Redesigning a nanobody against an Asgard thioredoxin domain-containing protein

The target is a thioredoxin domain-containing protein from the Asgard group, or possibly one domain of it: MVDDINSDDLPKIIEGHKVVFVDAWATWCGPCRTLSPILEEVQEKFKDRGLKVVKIDVDQNREFSMENQITGVPSVLVYSEGKRVVFDDGSGRKMDKLVGVMPPEVYEQIADNLLAQEAA

The starting nanobody, numbered sequentially and not by an antibody scheme, is: QLQLVESGGGLVQAGGSLRLSCTASGFSLDMGWFRQGPGKEREFVASINVRSGSTYYADSVKGRFTISRDNAKNTLYLQMNSLKSEDTAVYYCAAPTEISIVPYYDERAYKYWGKGTRVTVSS

Predicted complex (target, then binder):
Amino acid sequence: MVDDINSDDLPKIIEGHKVVFVDAWATWCGPCRTLSPILEEVQEKFKDRGLKVVKIDVDQNREFSMENQITGVPSVLVYSEGKRVVFDDGSGRKMDKLVGVMPPEVYEQIADNLLAQEAA
Amino acid sequence: QLQLVESGGGLVQAGGSLRLSCTASGFSLDMGWFRQGPGKEREFVASINVRSGSTYYADSVKGRFTISRDNAKNTLYLQMNSLKSEDTAVYYCAAPTEISIVPYYDERAYKYWGKGTRVTVSS
Repeated sequence: MVDDINSDDLPKIIEGHKVVFVDAWATWCGPCRTLSPILEEVQEKFKDRGLKVVKIDVDQNREFSMENQITGVPSVLVYSEGKRVVFDDGSGRKMDKLVGVMPPEVYEQIADNLLAQEAA
Repeated sequence: QLQLVESGGGLVQAGGSLRLSCTASGFSLDMGWFRQGPGKEREFVASINVRSGSTYYADSVKGRFTISRDNAKNTLYLQMNSLKSEDTAVYYCAAPTEISIVPYYDERAYKYWGKGTRVTVSS
């Protein structure tokens, strides 16, 4: 089960886990219901390797939404080792969040790559 | 700059086996095999995460092909068993640059490509 949190708790969660997925969602968002079971399955698969998934209601956490420029839901933000992850979108552009519902394997491959990083 | 060199292609009888190799000149996160048959679009065959060892296969090759990697040699392998005429293609080794939001089965996830090695399955 993915925890629904207040954004005030996010810094502690980011610090306490190797990789964190943040599902920014809203109660009126139909596609958010499609994403929820995907992220629950991803968390179950990777939780023992250090993945934590949380969700934040954008209507209940408006400062968080504004600070992160969340203009559409669902959006997934990713943190690794306490830092925001930036992605290549396949065309050379950089994205700091995953907007909309991606295929489940996208979330799995991101988690796998980030959790496989050498601890040195 | 990552360079990928395939080898191991050739002519083989249906039902036979062949092993393809791809030597990489540097580190990569994931690596994959794609193929392009006569008159067809290039299609995904298999991929492996080089750090975790996770493997993925196109439905058309599951149970017949095995992807593997020797990290010490920076070499990717594709063991192809029970070959069929529809496996005839040029096989390409591919690698991404960074973590991508594009799925591993989509060729847009990969920036580096080898020149390809031809596999012909006869009879």

All structures and changes in binding described here are computed predictions, not laboratory measurements.

The first trial, S100G in the binder's CDR3 loop, is likely neutral for binding relative to the starting design. Glycine removes the serine hydroxyl and frees the backbone, but neither version has a reliable predicted position on the target. The starting design remains the running best, on which each replacement is made until one improves on it.

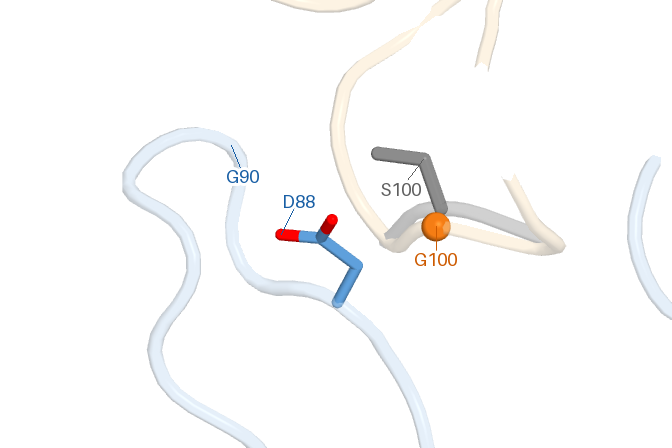
S100G near target Asp88 and Gly90, with the old side chain in gray, the new residue in orange and target residues in blue. Throughout, dashed lines are the polar contacts of just the one model drawn; a bond that most other predictions lack is treated as absent in the text.

Introducing N49D into CDR2 lowers the binder's predicted affinity. Aspartate is shaped like asparagine, but it is negatively charged and its side chain cannot donate a hydrogen bond. Either difference could matter, though the docking is too uncertain to tell.

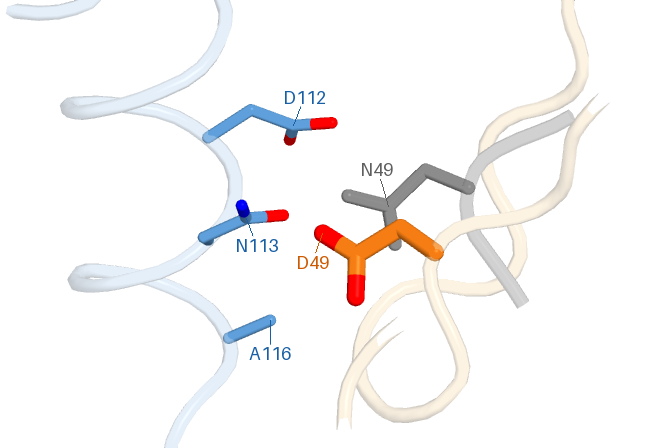
N49D beside target Asp112, Asn113 and Ala116.

S52T, also in CDR2, likely makes the nanobody a looser binder than the running best. Threonine keeps the hydroxyl and adds a methyl group close to the backbone. With no dependable model of either complex, the loss cannot be traced to a contact.

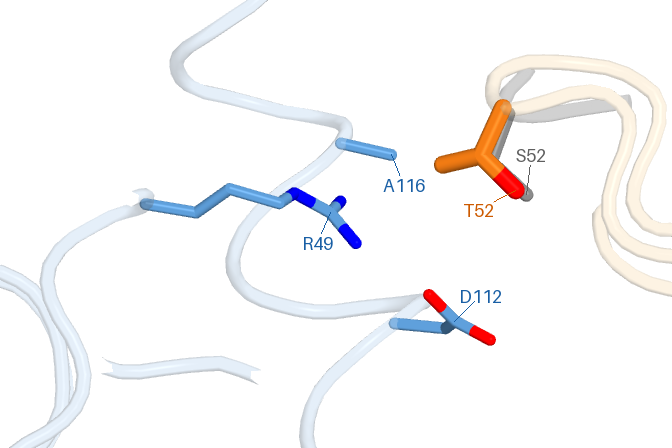
S52T with target Arg49, Asp112 and Ala116.

N49L is likely neutral for binding the target. Leucine exchanges the amide for a hydrocarbon of similar size, and the binder's placement stays unresolved. Since leucine is tolerated where aspartate is not, charge may explain the earlier loss better than removal of the amide does.

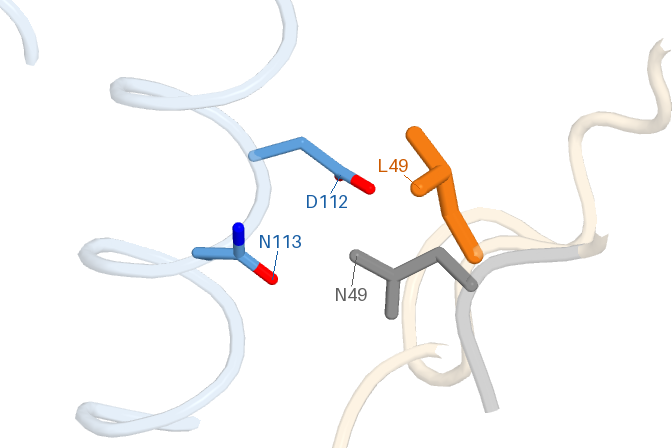
N49L beside target Asp112 and Asn113.

Introducing P103N into CDR3 reduces the expected affinity. Proline restricts the backbone, so asparagine may leave the loop more mobile and costlier to order on binding. That is an inference from general chemistry, as neither design docks convincingly.

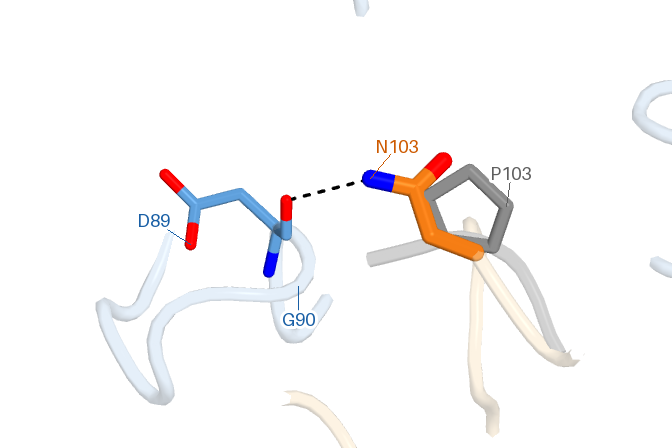
P103N near target Asp89 and Gly90, with the old binder laid onto the new pose.

I101D likely loosens binding relative to the running best. It turns a hydrophobic CDR3 side chain into a small charged one, which is harder to take out of water. No trustworthy contacts are available to confirm that explanation.

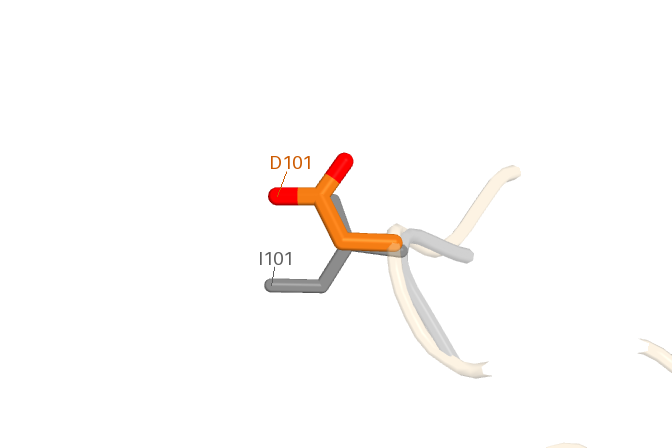
I101D, with the old binder laid onto the new pose and no target residue close enough to draw.

Y105E, further along CDR3, is likely detrimental to binding. An aromatic ring gives way to a flexible acid, and the complex remains ill defined. This is the third added negative charge to fare badly, which may reflect repulsion from a target rich in acidic residues.

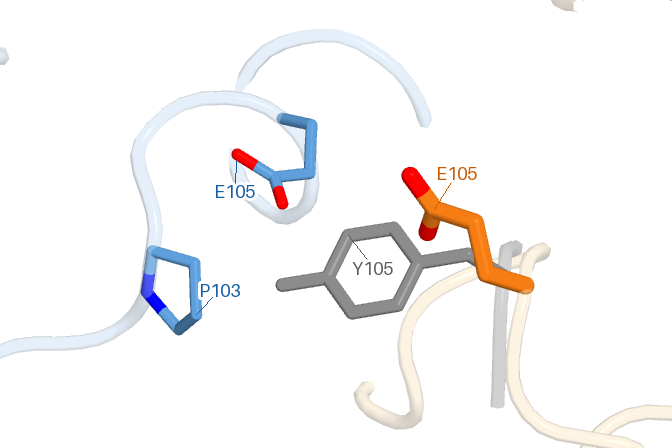
Y105E with target Pro103 and Glu105.

Introducing S100R lowers the predicted affinity. Arginine brings a long, positively charged side chain to CDR3, so simply opposing the target's overall charge is not enough. Its bulk may be unwelcome where serine and glycine perform alike, but there is no settled binding mode to check.

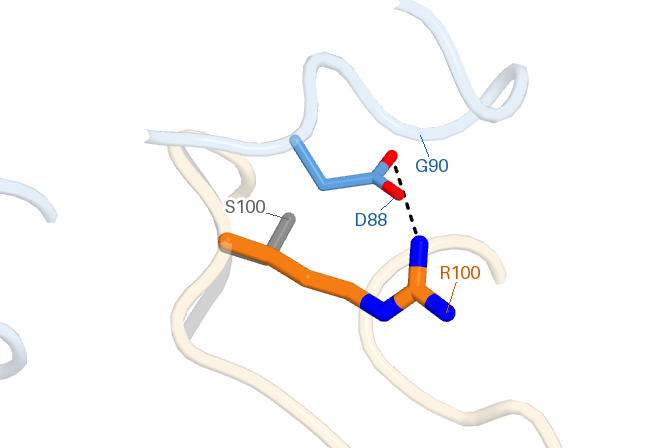
S100R near target Asp88 and Gly90.

S54M likely makes the binder neither tighter nor looser. Replacing this small polar CDR2 residue with a long hydrophobic one leaves the docking in doubt, and the starting design is still the running best.

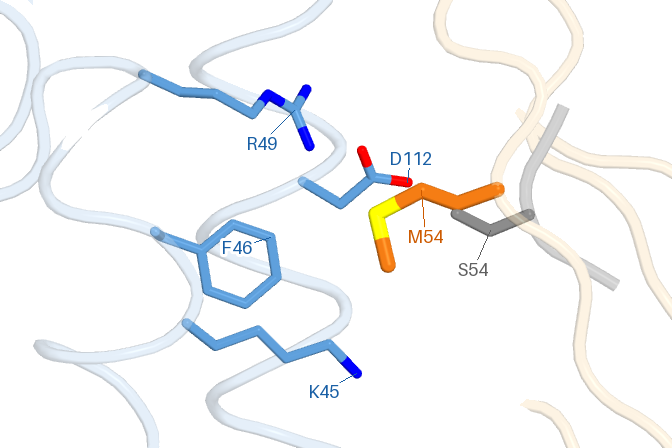
S54M with target Lys45, Phe46, Arg49 and Asp112.

S100T is likely highly beneficial for binding the target, and it becomes the running best. The binder now takes a well-defined position, in which its Thr100 rests against target Asp88 and hydrogen bonds to that residue's backbone. Serine has a hydroxyl too, so the advantage plausibly comes from the extra methyl group, which adds packing surface and favors an extended backbone through branching at the beta carbon. This reading also fits glycine and arginine, which have neither the hydroxyl nor that branch.

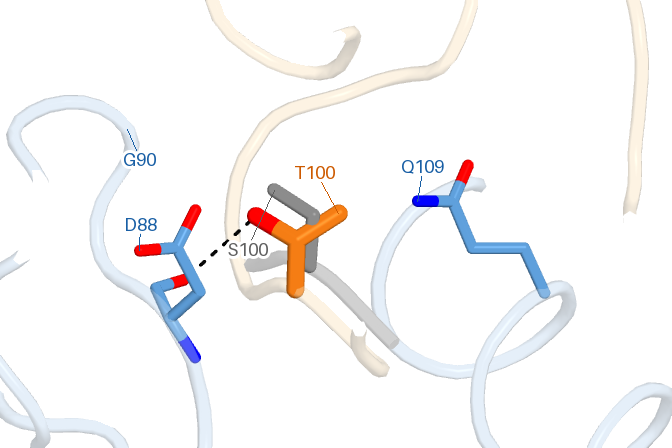
S100T with target Asp88, Gly90 and Gln109.

Introducing D30N into CDR1 of the S100T design raises its predicted affinity, and the replacement is kept. Both aspartate and asparagine hydrogen bond to Asn113, on a helix of the target. Elsewhere, binder Leu29 gains a contact with that same Asn113 and binder Tyr104 gains a hydrogen bond to it, while binder Ile99, Val102 and Tyr104 lose their packing against target Ile110, Asp89 and Glu105, respectively. One plausible reason for the gain is that the amide preserves the hydrogen bond while removing a negative charge near an acidic helix.

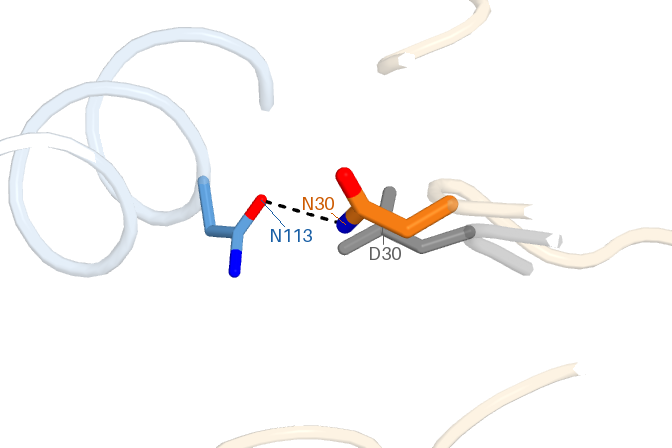
D30N beside target Asn113.

S52H likely makes the nanobody a much looser binder than the running best, now D30N/S100T. Binder Ser52 hydrogen bonds to target Asp112. Histidine gives up that bond, forms one with target Arg49, and lies against Arg49 and Ala116. The new contacts apparently do not repay the loss of a small hydroxyl paired with a carboxylate. Together with the earlier threonine result, this suggests that the position has little tolerance for added bulk.

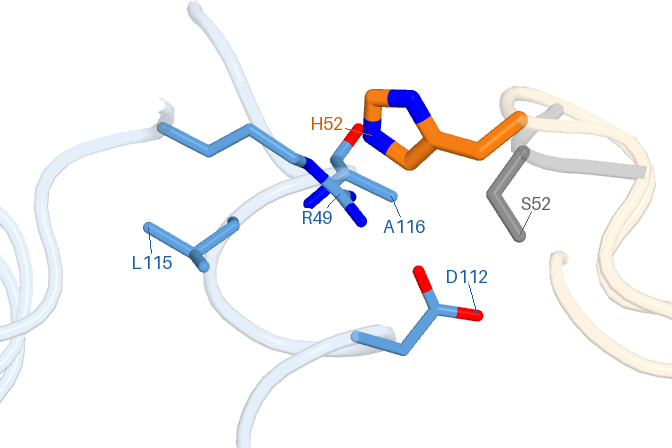
S52H with target Arg49, Asp112, Leu115 and Ala116.

P96T, at the base of CDR3, is likely beneficial for binding, making D30N/P96T/S100T the running best. Neither proline nor threonine touches the target consistently, but contacts shift elsewhere. Binder Arg51 now meets target Gln117, and binder Ile99 and Tyr104 regain their packing against target Ile110 and Glu105. In exchange, binder Leu29 leaves target Asn113, and binder Tyr104 loses its contact with target Gln109 and its hydrogen bond to Asn113. The benefit is presumably indirect, with removal of the proline ring letting the loop settle differently.

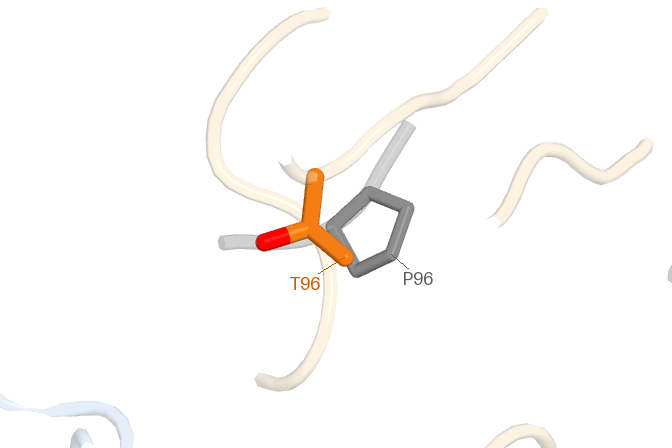
P96T, with no target residue close enough to draw.

Introducing E98G into CDR3 lowers the modelled affinity. Binder Glu98 forms a salt bridge with target Lys94 and lies against target Asp88, despite their like charges. Glycine relieves that repulsion but loses both contacts, and binder Thr100 also stops packing against Asp88. The salt bridge and packing appear to be worth more than the repulsion costs, and glycine may also slacken the loop. An acid can therefore suit this acidic target when it has a positive partner.

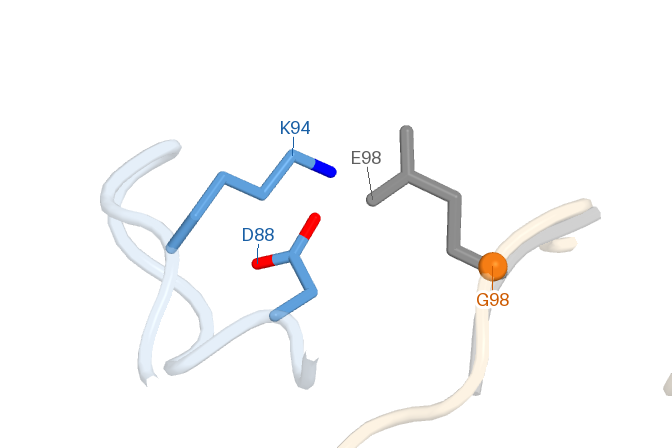
E98G with target Asp88 and Lys94.

I99M likely leaves binding neither tighter nor looser than in the running best. Methionine, like isoleucine, nestles against target Phe87, Ile110, Asn113 and Leu114, and its backbone hydrogen bonds to that of target Asp88. Binder Tyr104 trades its contact with target Glu105 for one with Gln109 and a hydrogen bond to Asn113, while binder Asn30 and Tyr105 lose their hydrogen bonds to target Asn113 and Glu105. This largely hydrophobic patch seems to accept either nonpolar side chain, and isoleucine stays.

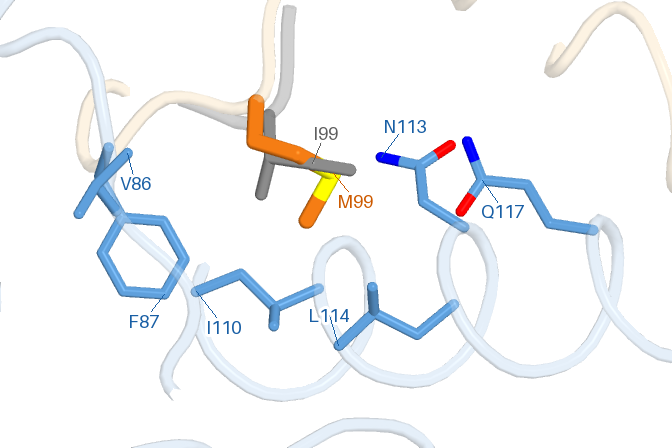
I99M among target Val86, Phe87, Ile110, Asn113, Leu114 and Gln117.

I101P is likely detrimental to binding the target. Binder Ile101 touches target Phe87, Asp89 and Leu98 and makes a backbone-to-backbone hydrogen bond with Asp88. Proline still reaches Phe87 and Leu98 and swaps Asp89 for target Met95, but the backbone bond disappears. Next door, binder Thr100 loses its packing against Asp88 and gains a backbone hydrogen bond to target Gln109. Proline has no amide hydrogen to donate, so broken backbone pairing is a probable cause of the decline.

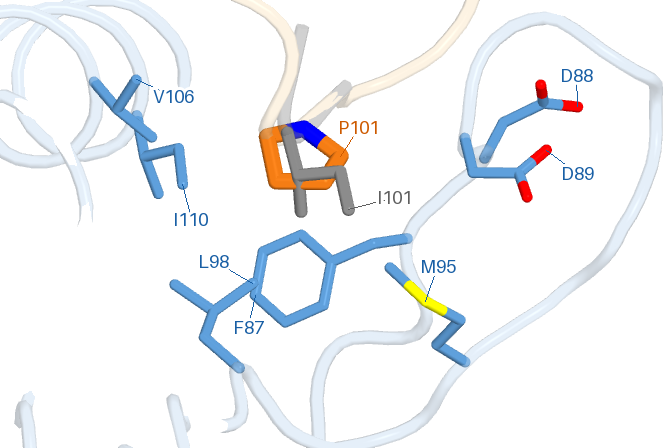
I101P among target Phe87, Asp88, Asp89, Met95, Leu98, Val106 and Ile110.

Introducing I101T keeps the predicted affinity about the same, and the replacement is not carried forward. Threonine retains the contacts with target Phe87 and Leu98 and the backbone bond to Asp88. It no longer touches target Asp89, and binder Thr100 again loses its packing against Asp88. Proline shares those two losses, which strengthens the inference that its problem lies in the backbone. The earlier aspartate could offer an amide hydrogen, but its charge would probably sit poorly between hydrophobic and acidic neighbors.

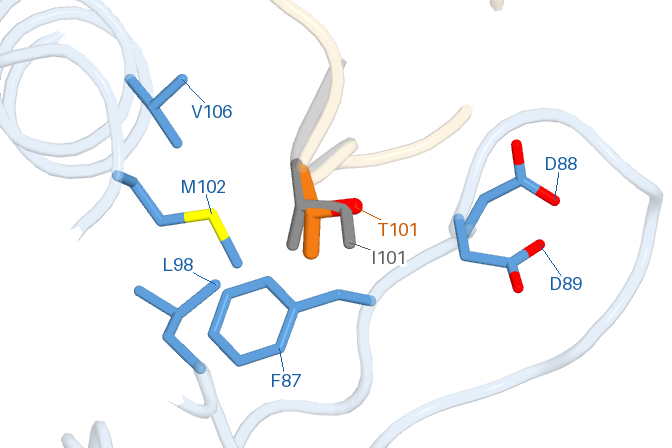
I101T among target Phe87, Asp88, Asp89, Leu98, Met102 and Val106.

Y104L likely makes the nanobody neither a tighter nor a looser binder, so tyrosine stays. Both residues hydrogen bond through their backbone to target Gln109, but the tyrosine side chain leans on target Glu105 whereas leucine leans on Gln109. Binder Thr100 gains a backbone bond to Gln109 and loses its packing against target Asp88, and binder Tyr105 loses its hydrogen bond to Glu105. The changes seem to balance, suggesting that the aromatic ring is dispensable here.

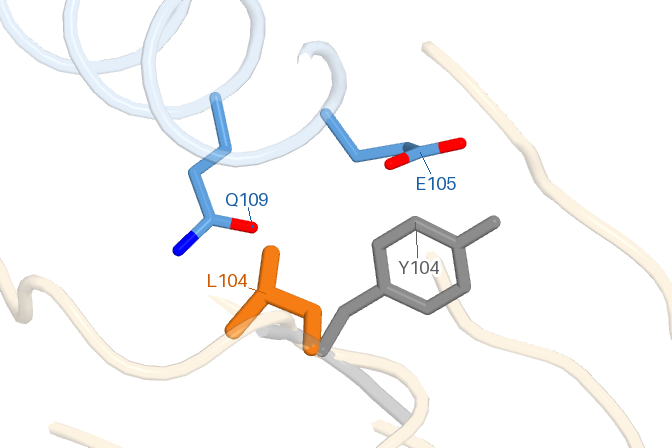
Y104L with target Glu105 and Gln109.

The best design overall is D30N/P96T/S100T, which has a confidently modelled interface and is predicted to bind far better than the start: QLQLVESGGGLVQAGGSLRLSCTASGFSLNMGWFRQGPGKEREFVASINVRSGSTYYADSVKGRFTISRDNAKNTLYLQMNSLKSEDTAVYYCAATTEITIVPYYDERAYKYWGKGTRVTVSS

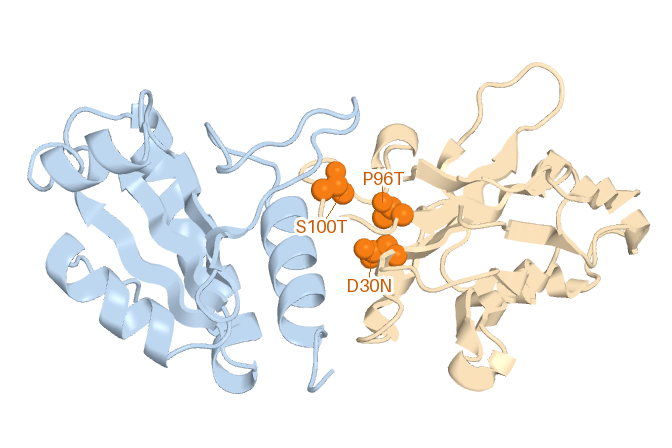
The final complex, with the target in pale blue, the binder in pale orange and the side chains of D30N/P96T/S100T as orange spheres.

The predictions favor a binder whose CDR3 runs along the target loop around Asp88, pairing backbone to backbone through binder positions 99 and 101. Between them, threonine at 100 gives the largest predicted gain. Position 99 suits a hydrophobic side chain, isoleucine or methionine, against target Phe87, Ile110 and Leu114, while 101 accepts isoleucine or threonine against Phe87 and Leu98. Glutamate at 98 supplies a salt bridge to target Lys94, and threonine is preferred to proline at 96. Further along, binder positions 102 and 104 offer backbone hydrogen bonds to target Gln109, with either tyrosine or leucine serving at 104, while binder Pro103 and Tyr105 meet target Val106 and Glu105.

Against the target helix, the predictions favor small, neutral hydrogen-bonding groups: binder Asn30 and Asn49 for target Asn113, and binder Ser52 and Ser54 for target Asp112. In the binder, they disfavor acids at 49, 101 and 105, threonine or histidine at 52, glycine at 98, arginine at 100, proline at 101 and asparagine at 103. The preferences seen before the binder has a defined position on the target are the least certain in their structural explanation.